Predicted effects of edits to a minibinder against SETD9

The target was human SET domain-containing protein 9 (SETD9).

Target sequence: MPGRLLRGLWQRWRRYKYRFVPWIALNLSHNPRTLRYVPEESKDKVISDEDVLGTLLKVFQALFLNDFNKQSEILSMLPESVKSKYQDLLAVEHQGVKLLENRHQQQSTFKPEEILYKTLGFSVAQATSSLISAGKGVFVTKGLVPKGAVVSMYPGTVYQKYEPIFFQSIGNPFIFRCLDGVLIDGNDKGISKVVYRSCNGRDRLGPLKMSDSTWLTSEIHNPLAVGQYVNNCSNDRAANVCYQEFDVPAVFPIELKQYLPNIAYSYDKQSPLRCVVLVALRDINQGEELFSNYYTIVS

Starting minibinder sequence: KVRITIEGSDPSKVRQIIDRALQIAESLGGEVPIEMRVEYSGDKHTWTVKITVEGLSEEDAQRFAEQIRKIAEQLGVKVEVTIE

In silico complex, binder last:
């Protein structure tokens, strides 16, 4: 009796042992440019986690308010502590907003890039890269980016060590490796796209989304979520941004999570959600393309 | 709900079935919930991939299952498809 039970457990362990093996090690040997990574010397953060958080909250709050007339259903399902932050705006919307509704919709539905500009003093967007064969790049479209500003976020599904990223990573140049081995799959096509949308649907609470999926579309709602298209620096294009890792704190406002362009592959509450921001290494002028200081592993 | 189990020793053929399954699921539904789990057996030198697709109508689920079984037969890859 005990021997049969233990043998059954050993057989299950043999079938599942590769769930606990680092999938990335098996996968990297077969796929050139599978992994982007941050150099060891980038362990020093350019700005504090509080500054990153403060910037993200400022931008996400502005995006939320720009679309406020569509947020009332979401707010109605949330605790009073959250709804009380918006009670004055809800009252204005109900009392006299019919006359202003047409004007409010035209004025309050600014493009995300305009909201970014109004909030941070600059805007970014993807466009055809200045590098002939690079495809897309990311540009400062308005204003001046000061040194130390958060200019972008690296979107994608977040994988902890030993999570199964094997087939998603084949031929995928948008895998970002964090210093501790956490991976972010920033590919907006194929298997990667479907996995992200699946995780987003899994975590949805009715009308409330727990992450942003619009970075997968032509109509992005978080204008920072273009970081997967920031090209690597070269001898002719010095880096003007670096990557900085950021763990989303547990107190992050639930109504603003809809703008986070990252989602955990597994529903594991023990680890904070990892995000990666891009931070300006110097002042960046209007019209400049962003170039990052990370590497692509070629096997 | 459609459940697909793919078993194969040739990762390129396994990937072709995965890519086709996801392509069909997207063409049949809008935001279709998909879960994928991957295992590798060193003893058998085989990959096992389990895909769950939700949100399809019964008719679309049946069409999806038939197309996947057909592709699996063409590639010589073992696939089990069940509809709930």
């Amino acid at each position: 009796m005990p021997g049969r039970l233990l043998r059954g457990l050993w057989q299950r362990w043999r079938r599942y042992k590769y769930r606990f093996v680092p999938w990335i090690a098996l996968n990297l040997s077969h796929n050139p440019r599978t992994l982007r990574y941050v150099p060891e010397e980038s362990k020093d953060k350019v700005i504090s986690d509080e500054d990153v958080l403060g910037t993200l909250l400022k931008v996400f709050q502005a995006l939320f308010l720009n679309d406020f007339n569509k947020q009332s259903e979401i707010l109605s399902m949330l605790p009073e502590s959250v709804k009380s932050k918006y009670q004055d705006l809800l009252a204005v919307e109900h009392q006299g907003v019919k006359l202003l509704e047409n004007r409010h919709q035209q004025q309050s539905t600014f493009k995300p890039e305009e909201i970014l500009y109004k909030t941070l003093g600059f805007s970014v967007a993807q466009a055809t890269s200045s590098l002939i064969s690079a495809g897309k790049g990311v540009f400062v479209t308005k204003g001046l980016v000061p040194k130390g500003a958060v200019v972008s976020m690296y979107p994608g599904t977040v994988y902890q060590k030993y999570e199964p990223i094997f087939f998603q990573s084949i031929g995928n140049p948008f895998i970002f490796r964090c210093l501790d081995g956490v991976l972010i799959d920033g590919n907006d096509k194929g298997i990667s796209k479907v996995v992200y949308r699946s995780c987003n649907g899994r975590d949805r609470l009715g009308p409330l989304k727990m992450s942003d999926s619009t970075w997968l579309t032509s109509e992005i709602h978080n204008p920072l979520a273009v970081g997967q298209y920031v090209n690597n620096c070269s001898n002719d294009r010095a880096a003007n941004v670096c990557y900085q890792e950021f763990d989303v704190p547990a107190v992050f406002p639930i109504e603003l999570k809809q703008y986070l362009p990252n989602i955990a592959y597994s529903y594991d509450k023990q680890s904070p959600l990892r995000c990666v921001v891009l931070v300006a290494l110097r002042d960046i002028n209007q019209g400049e393309e962003l170039f990052s200081n990370y590497y692509t592993i070629v096997s | 709900k459609v459940r697909i189990t793919i078993e194969g020793s040739d990762p390129s053929k396994v990937r072709q079935i995965i890519d086709r399954a996801l392509q069909i699921a997207e063409s049949l539904g809008g935001e279709v919930p998909i879960e994928m789990r991957v295992e590798y057996s060193g003893d058998k030198h085989t990959w096992t991939v389990k895909i769950t697709v939700e949100g399809l109508s019964e008719e679309d689920a049946q069409r999806f299952a038939e197309q996947i079984r057909k592709i699996a037969e063409q590639l010589g890859v073992k696939v089990e498809v069940t509809i709930e």

All structures and binding effects here were computed rather than measured, and would need experiments to confirm them.

Mutant 1. I34H changed a residue in the binder's second strand that lay against target V194 and made a backbone hydrogen bond to target S198. In a word, the prediction for I34H was worse. The mutant could not be placed on the target with confidence, so it offered no reliable contacts to inspect. A polar imidazole ring was probably a poor substitute for an aliphatic side chain beside a valine. The starting design remained the baseline.

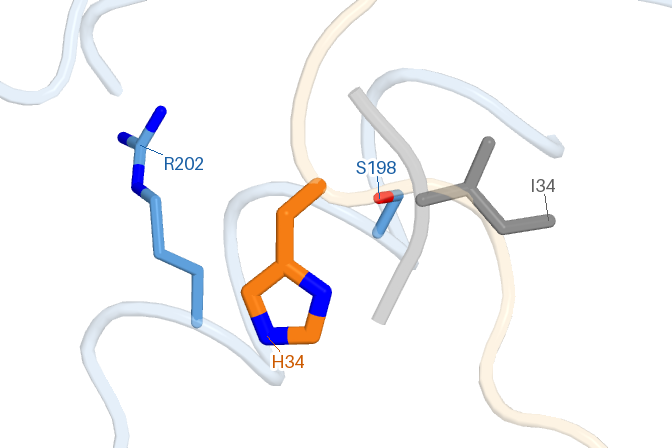
I34H with the old binder laid onto the new pose, showing the old side chain in gray, the new one in orange, and target S198 and R202 in blue. Throughout, dashed lines are the polar contacts of just the one model drawn; some don't hold up in repeat predictions, and the text doesn't count them.

Mutant 2. P33H replaced the neighbouring proline in the same strand, which only grazed target S198. Grafting P33H onto the baseline left its predicted grip on the target about the same. The histidine rested against that serine and the pose shifted: binder P11 met target L26 and F167, binder V32 met target V194, and binder V38 left target F167. The added contacts brought no clear benefit, and the edit was not kept.

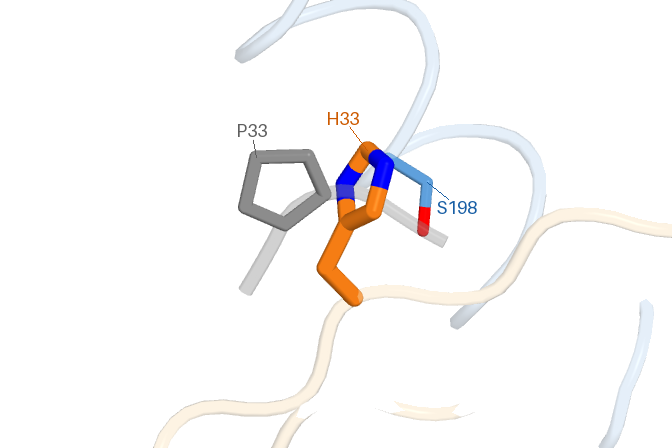
P33H beside target S198.

Mutant 3. P33Y put a tyrosine in place of the same proline, with its marginal contact to target S198. The outcome of P33Y was a predicted gain in binding. The tyrosine packed against the serine, and in a shifted pose binder P11, V32 and I34 gained contacts with target F167, V194 and V195 respectively, while binder V38 left target F167. Histidine had produced much the same rearrangement, so the advantage may have come from the larger ring or the added packing of binder I34. This mutant became the baseline.

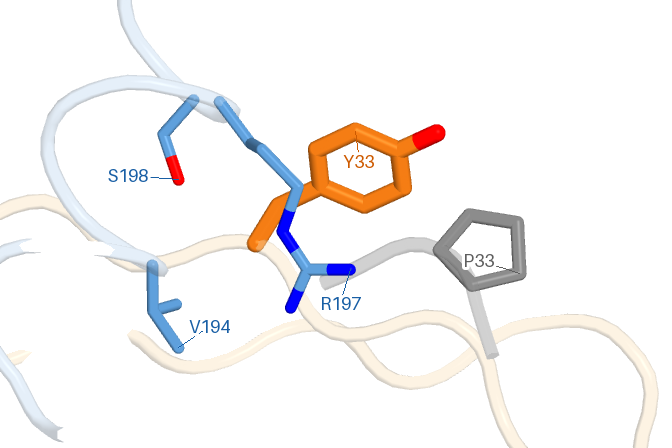
P33Y with target V194, R197 and S198, the old binder laid onto the new pose.

Mutant 4. W47M altered the binder's third strand, where tryptophan lay against target F166 and F167. The W47M variant was modelled as a weaker binder than the baseline. Methionine touched target W23 instead of those two rings. Binder M36 picked up target F166, but binder P11 lost target F167 and binder L22 lost target I191 and V194. A thin, flexible chain probably could not replace the broad indole face against the phenylalanines, and tryptophan was retained.

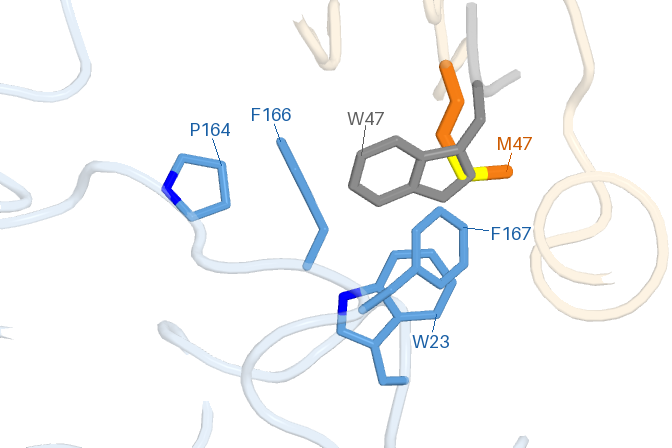
W47M with target W23, P164, F166 and F167.

Mutant 5. Next came V14R, in the binder's first helix, where valine contacted target F167. This edit was predicted to worsen binding. Arginine still reached that ring, but the pose moved, separating binder P11 and R15 from it and binder L22 from target I191. New contacts joined binder P11 to target F20, and binder Y40 and H45 to target W23. A charged group was probably hard to accommodate by this nonpolar surface, and the baseline stood.

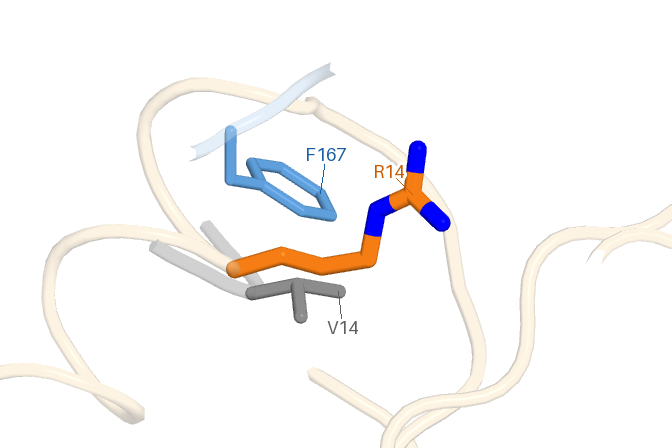
V14R beside target F167.

Mutant 6. V14I added one carbon to the same valine facing target F167. The computed verdict on V14I, in brief, was slightly better. Isoleucine touched the same ring, and no contacts changed elsewhere. A little more hydrocarbon surface against the phenylalanine could account for a gain this small. V14I joined P33Y in the baseline.

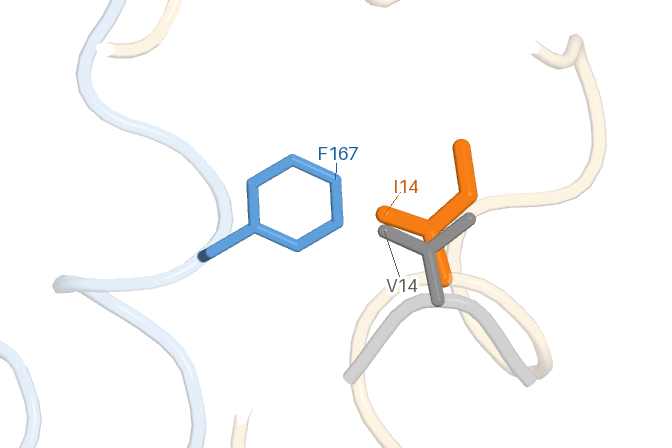
V14I beside target F167.

Mutant 7. L22M changed a leucine further along the binder's first helix, which sat on target I191 and V194. Adding L22M to the baseline left its modelled hold on the target essentially unchanged. Methionine kept both partners. Binder E26 formed a salt bridge with target R197, binder Y40 met target P22 and binder V49 met target F167, while binder P11 and R15 lost their packing on that phenylalanine. These changes may have cancelled out, and the edit was set aside.

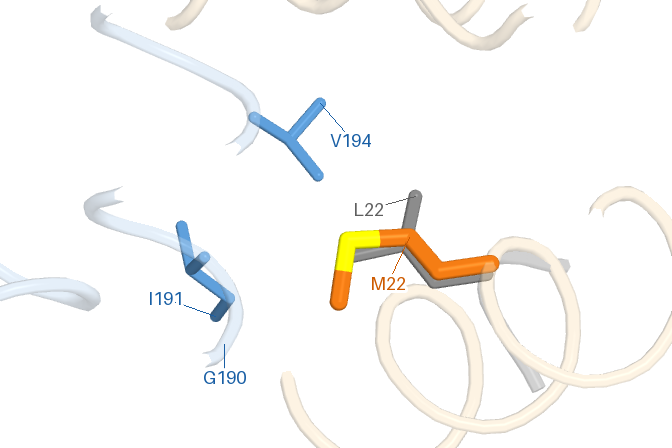
L22M with target G190, I191 and V194.

Mutant 8. I34Y replaced the strand isoleucine that by now touched target V194 and V195, alongside its backbone hydrogen bond to target S198. The result of I34Y was a loss of predicted binding. Tyrosine preserved all of this and also reached target I191, but the binder moved. Its P11 traded target F166 for A25 and its S12 hydrogen-bonded to target N27 and N31, while its Y33 left target S198 and its M36 left target Q168. The ring was probably too bulky to fit without displacing its neighbours, so isoleucine stayed.

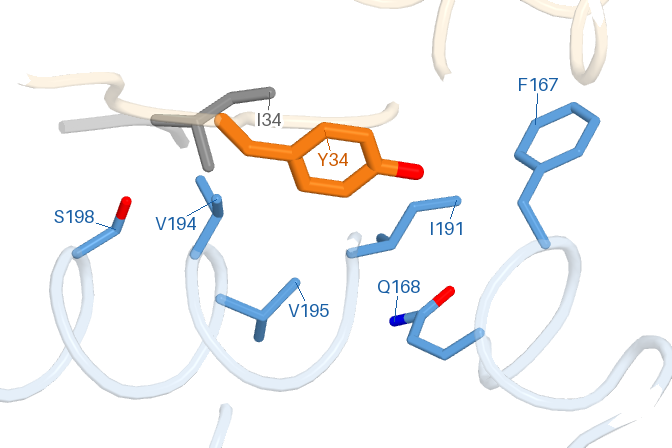
I34Y with target F167, Q168, I191, V194, V195 and S198.

Mutant 9. L22I exchanged the leucine on target I191 and V194 for its isomer. The L22I variant was predicted to bind more strongly than the baseline. Isoleucine touched the same pair in a shifted pose, and binder M36 lost both its contact with target Q168 and its backbone hydrogen bond to target Y265. The contacts alone did not explain the gain, although branching nearer the backbone may have given a closer fit. L22I was carried forward.

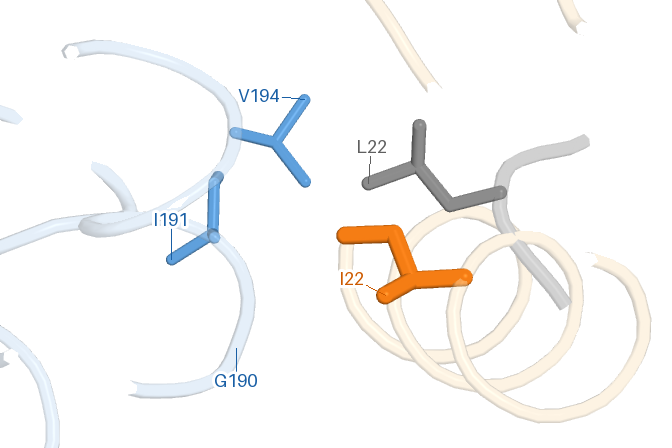
L22I with target G190, I191 and V194.

Mutant 10. R15F+M36L combined a helix edit with a strand edit. Binder R15 had leaned on target F167 and hydrogen-bonded to its backbone, while binder M36 had touched target F167 and I191. Taken together, the edits left predicted binding about where it was. Binder F15 packed against target F167 and I170 without the hydrogen bond, and binder L36 kept only F167. Binder P11, I22 and V38 gained target Y18, G190 and P164 respectively. New packing may have offset the lost interactions, but neither edit was assessed alone, and neither was kept.

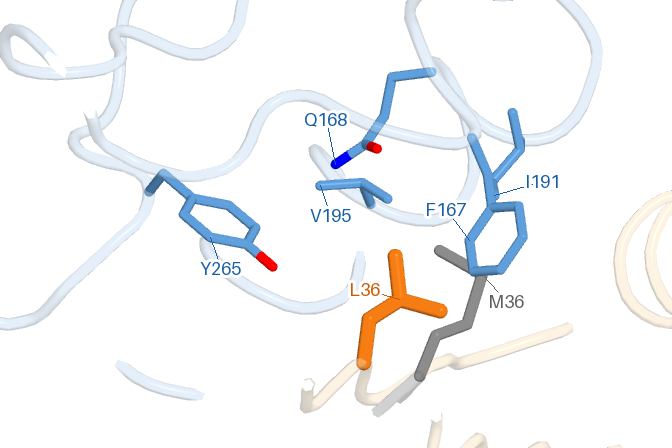
M36L with target F167, Q168, I191, V195 and Y265.

Mutant 11. I22L+Y33T changed the isoleucine on target I191 and V194 and the tyrosine on target S198. Grafting this pair onto the baseline greatly loosened its predicted grip. Leucine held the same partners, but threonine scarcely reached the serine. The pose shifted, and binder R15 lost its hydrogen bond to the backbone of target F167. Binder M36 gained target F166 and a backbone hydrogen bond to target Y265, and binder Y40 met target A25. Mutant 9 had already favored isoleucine over leucine, and removing the ring probably added to the cost, though the shares could not be separated. The baseline was unchanged.

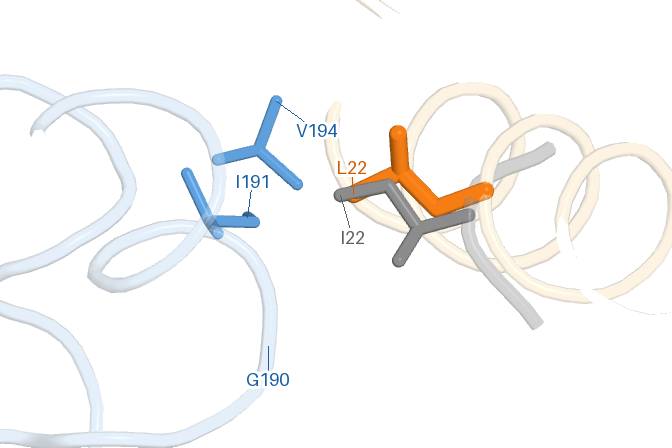
I22L with target G190, I191 and V194.

Mutant 12. S12L+M36I replaced a loop serine with no consistent target contact and the strand methionine on target F167 and I191. The outcome of S12L+M36I was a gain in computed binding. In a shifted pose, binder L12 only brushed target L26 and I170, and binder I36 contacted target F167. These contacts gave no clear explanation. Isoleucine's preference for strands or the extra nonpolar surface in the loop might have helped, but the credit belonged to the pair, and both entered the baseline.

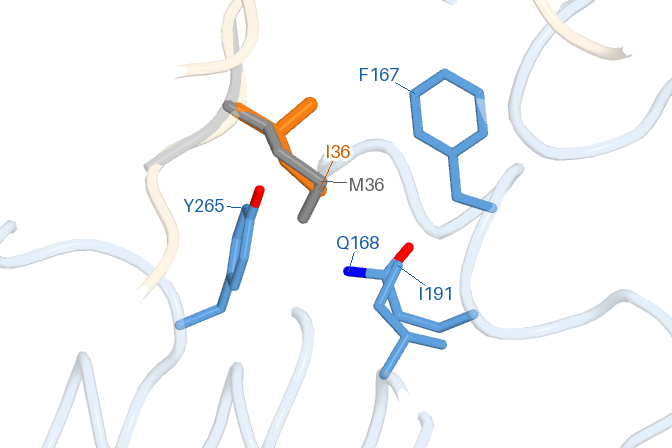
M36I with target F167, Q168, I191 and Y265, the old binder laid onto the new pose.

Mutant 13. Y40Q changed a tyrosine in the binder's second strand that lay against target R14 and R15. The Y40Q variant was about level with the baseline in predicted binding. Glutamine made only glancing contact with target Q11 and R14. Binder I36 gained a backbone hydrogen bond to target Y265, binder V38 met target P164 and binder H45 hydrogen-bonded to target Y18, while binder Y33 left target R197. The ring at position 40 apparently either contributed little or was compensated for. The edit was not adopted.

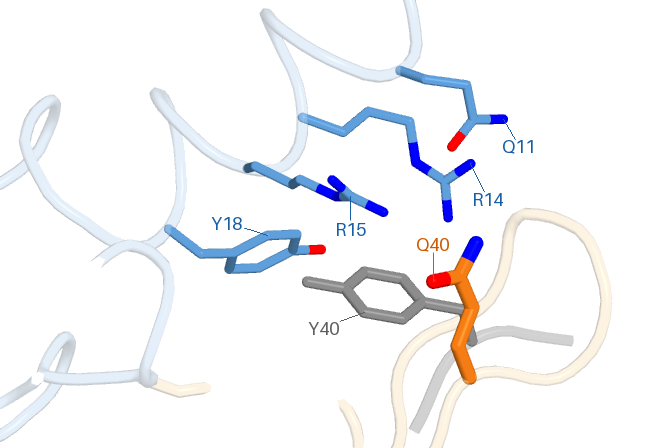
Y40Q with target Q11, R14, R15 and Y18.

Mutant 14. G42D placed an acidic side chain on a loop glycine whose backbone hydrogen-bonded to target R14. In the predictions, this edit left binding largely alone. Aspartate found no lasting partner, and binder E31 lost its salt bridge with target R197. Binder P11 met target Y18, binder V38 met target P164, and binder I36 made the backbone hydrogen bond to target Y265. The loop's bond to the arginine therefore seemed replaceable. Glycine stayed in the baseline.

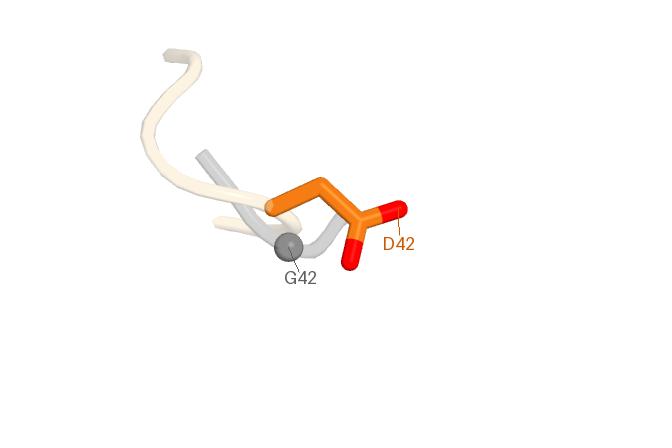
G42D, with no target residue near enough to be drawn.

Mutant 15. I14W put tryptophan in place of the helix isoleucine facing target F167. Summed up in a word, the prediction for I14W was better. The indole packed on the same phenylalanine and the pose shifted. Target R197 formed a salt bridge with binder E26 and parted from binder E31 and Y33. Binder I36 gained the backbone hydrogen bond to target Y265, and binder V38 met target P164. Those last two contacts had also appeared in neutral mutants, so broader ring-to-ring packing was the likelier reason. I14W was kept.

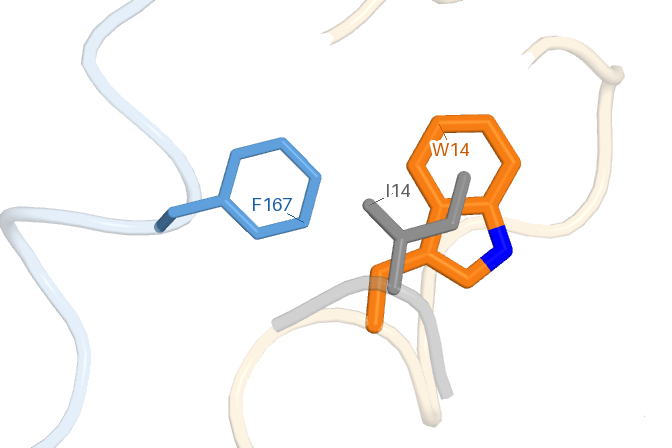
I14W beside target F167.

The best design overall was mutant 15, which carried S12L+V14W+L22I+P33Y+M36I relative to the start. It was predicted to bind far better than the starting design, and its interface was modelled with confidence.

Final sequence: KVRITIEGSDPLKWRQIIDRAIQIAESLGGEVYIEIRVEYSGDKHTWTVKITVEGLSEEDAQRFAEQIRKIAEQLGVKVEVTIE

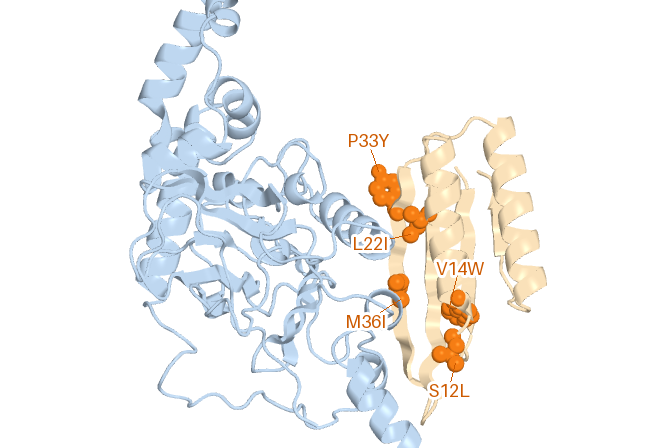
The whole final complex, with the target in pale blue, the binder in pale orange and the side chains that differ from the start as orange spheres.

The predictions favored a binder that covered two neighbouring hydrophobic patches on SETD9. The first centred on target F167, with P164, F166 and I170 around it, and was met by binder P11, L12, W14, R15, I18, I36, V38, W47 and V49. Large nonpolar side chains suited positions 14 and 47: isoleucine edged out valine and tryptophan surpassed isoleucine at the former, while tryptophan beat methionine at the latter. Leucine at 12 and isoleucine at 36 were supported only as a pair.

The second patch, target I191, V194 and V195, was met by binder I18, I22, V32 and I34. Here the models preferred compact, branched aliphatic side chains, with isoleucine the best of those tried at both 22 and 34. Alongside, they favored tyrosine at binder position 33 lying on target S198. Polar contacts completed the final interface, from binder R15 to the backbone of target F167 and I170, from binder E26 to target R197, and from the binder's strand backbone to target S198 and Y265. The salt bridge and the bond to Y265 came and went without tracking the outcomes.

The predictions argued against arginine at binder position 14, histidine or tyrosine at 34, methionine at 47, and especially leucine at 22 combined with threonine at 33. The edits tried at 40 and 42 made little difference. Extra contacts with the target's N-terminal region appeared in several mutants predicted to be weaker, so they seemed a poor trade for a close fit on the two hydrophobic patches.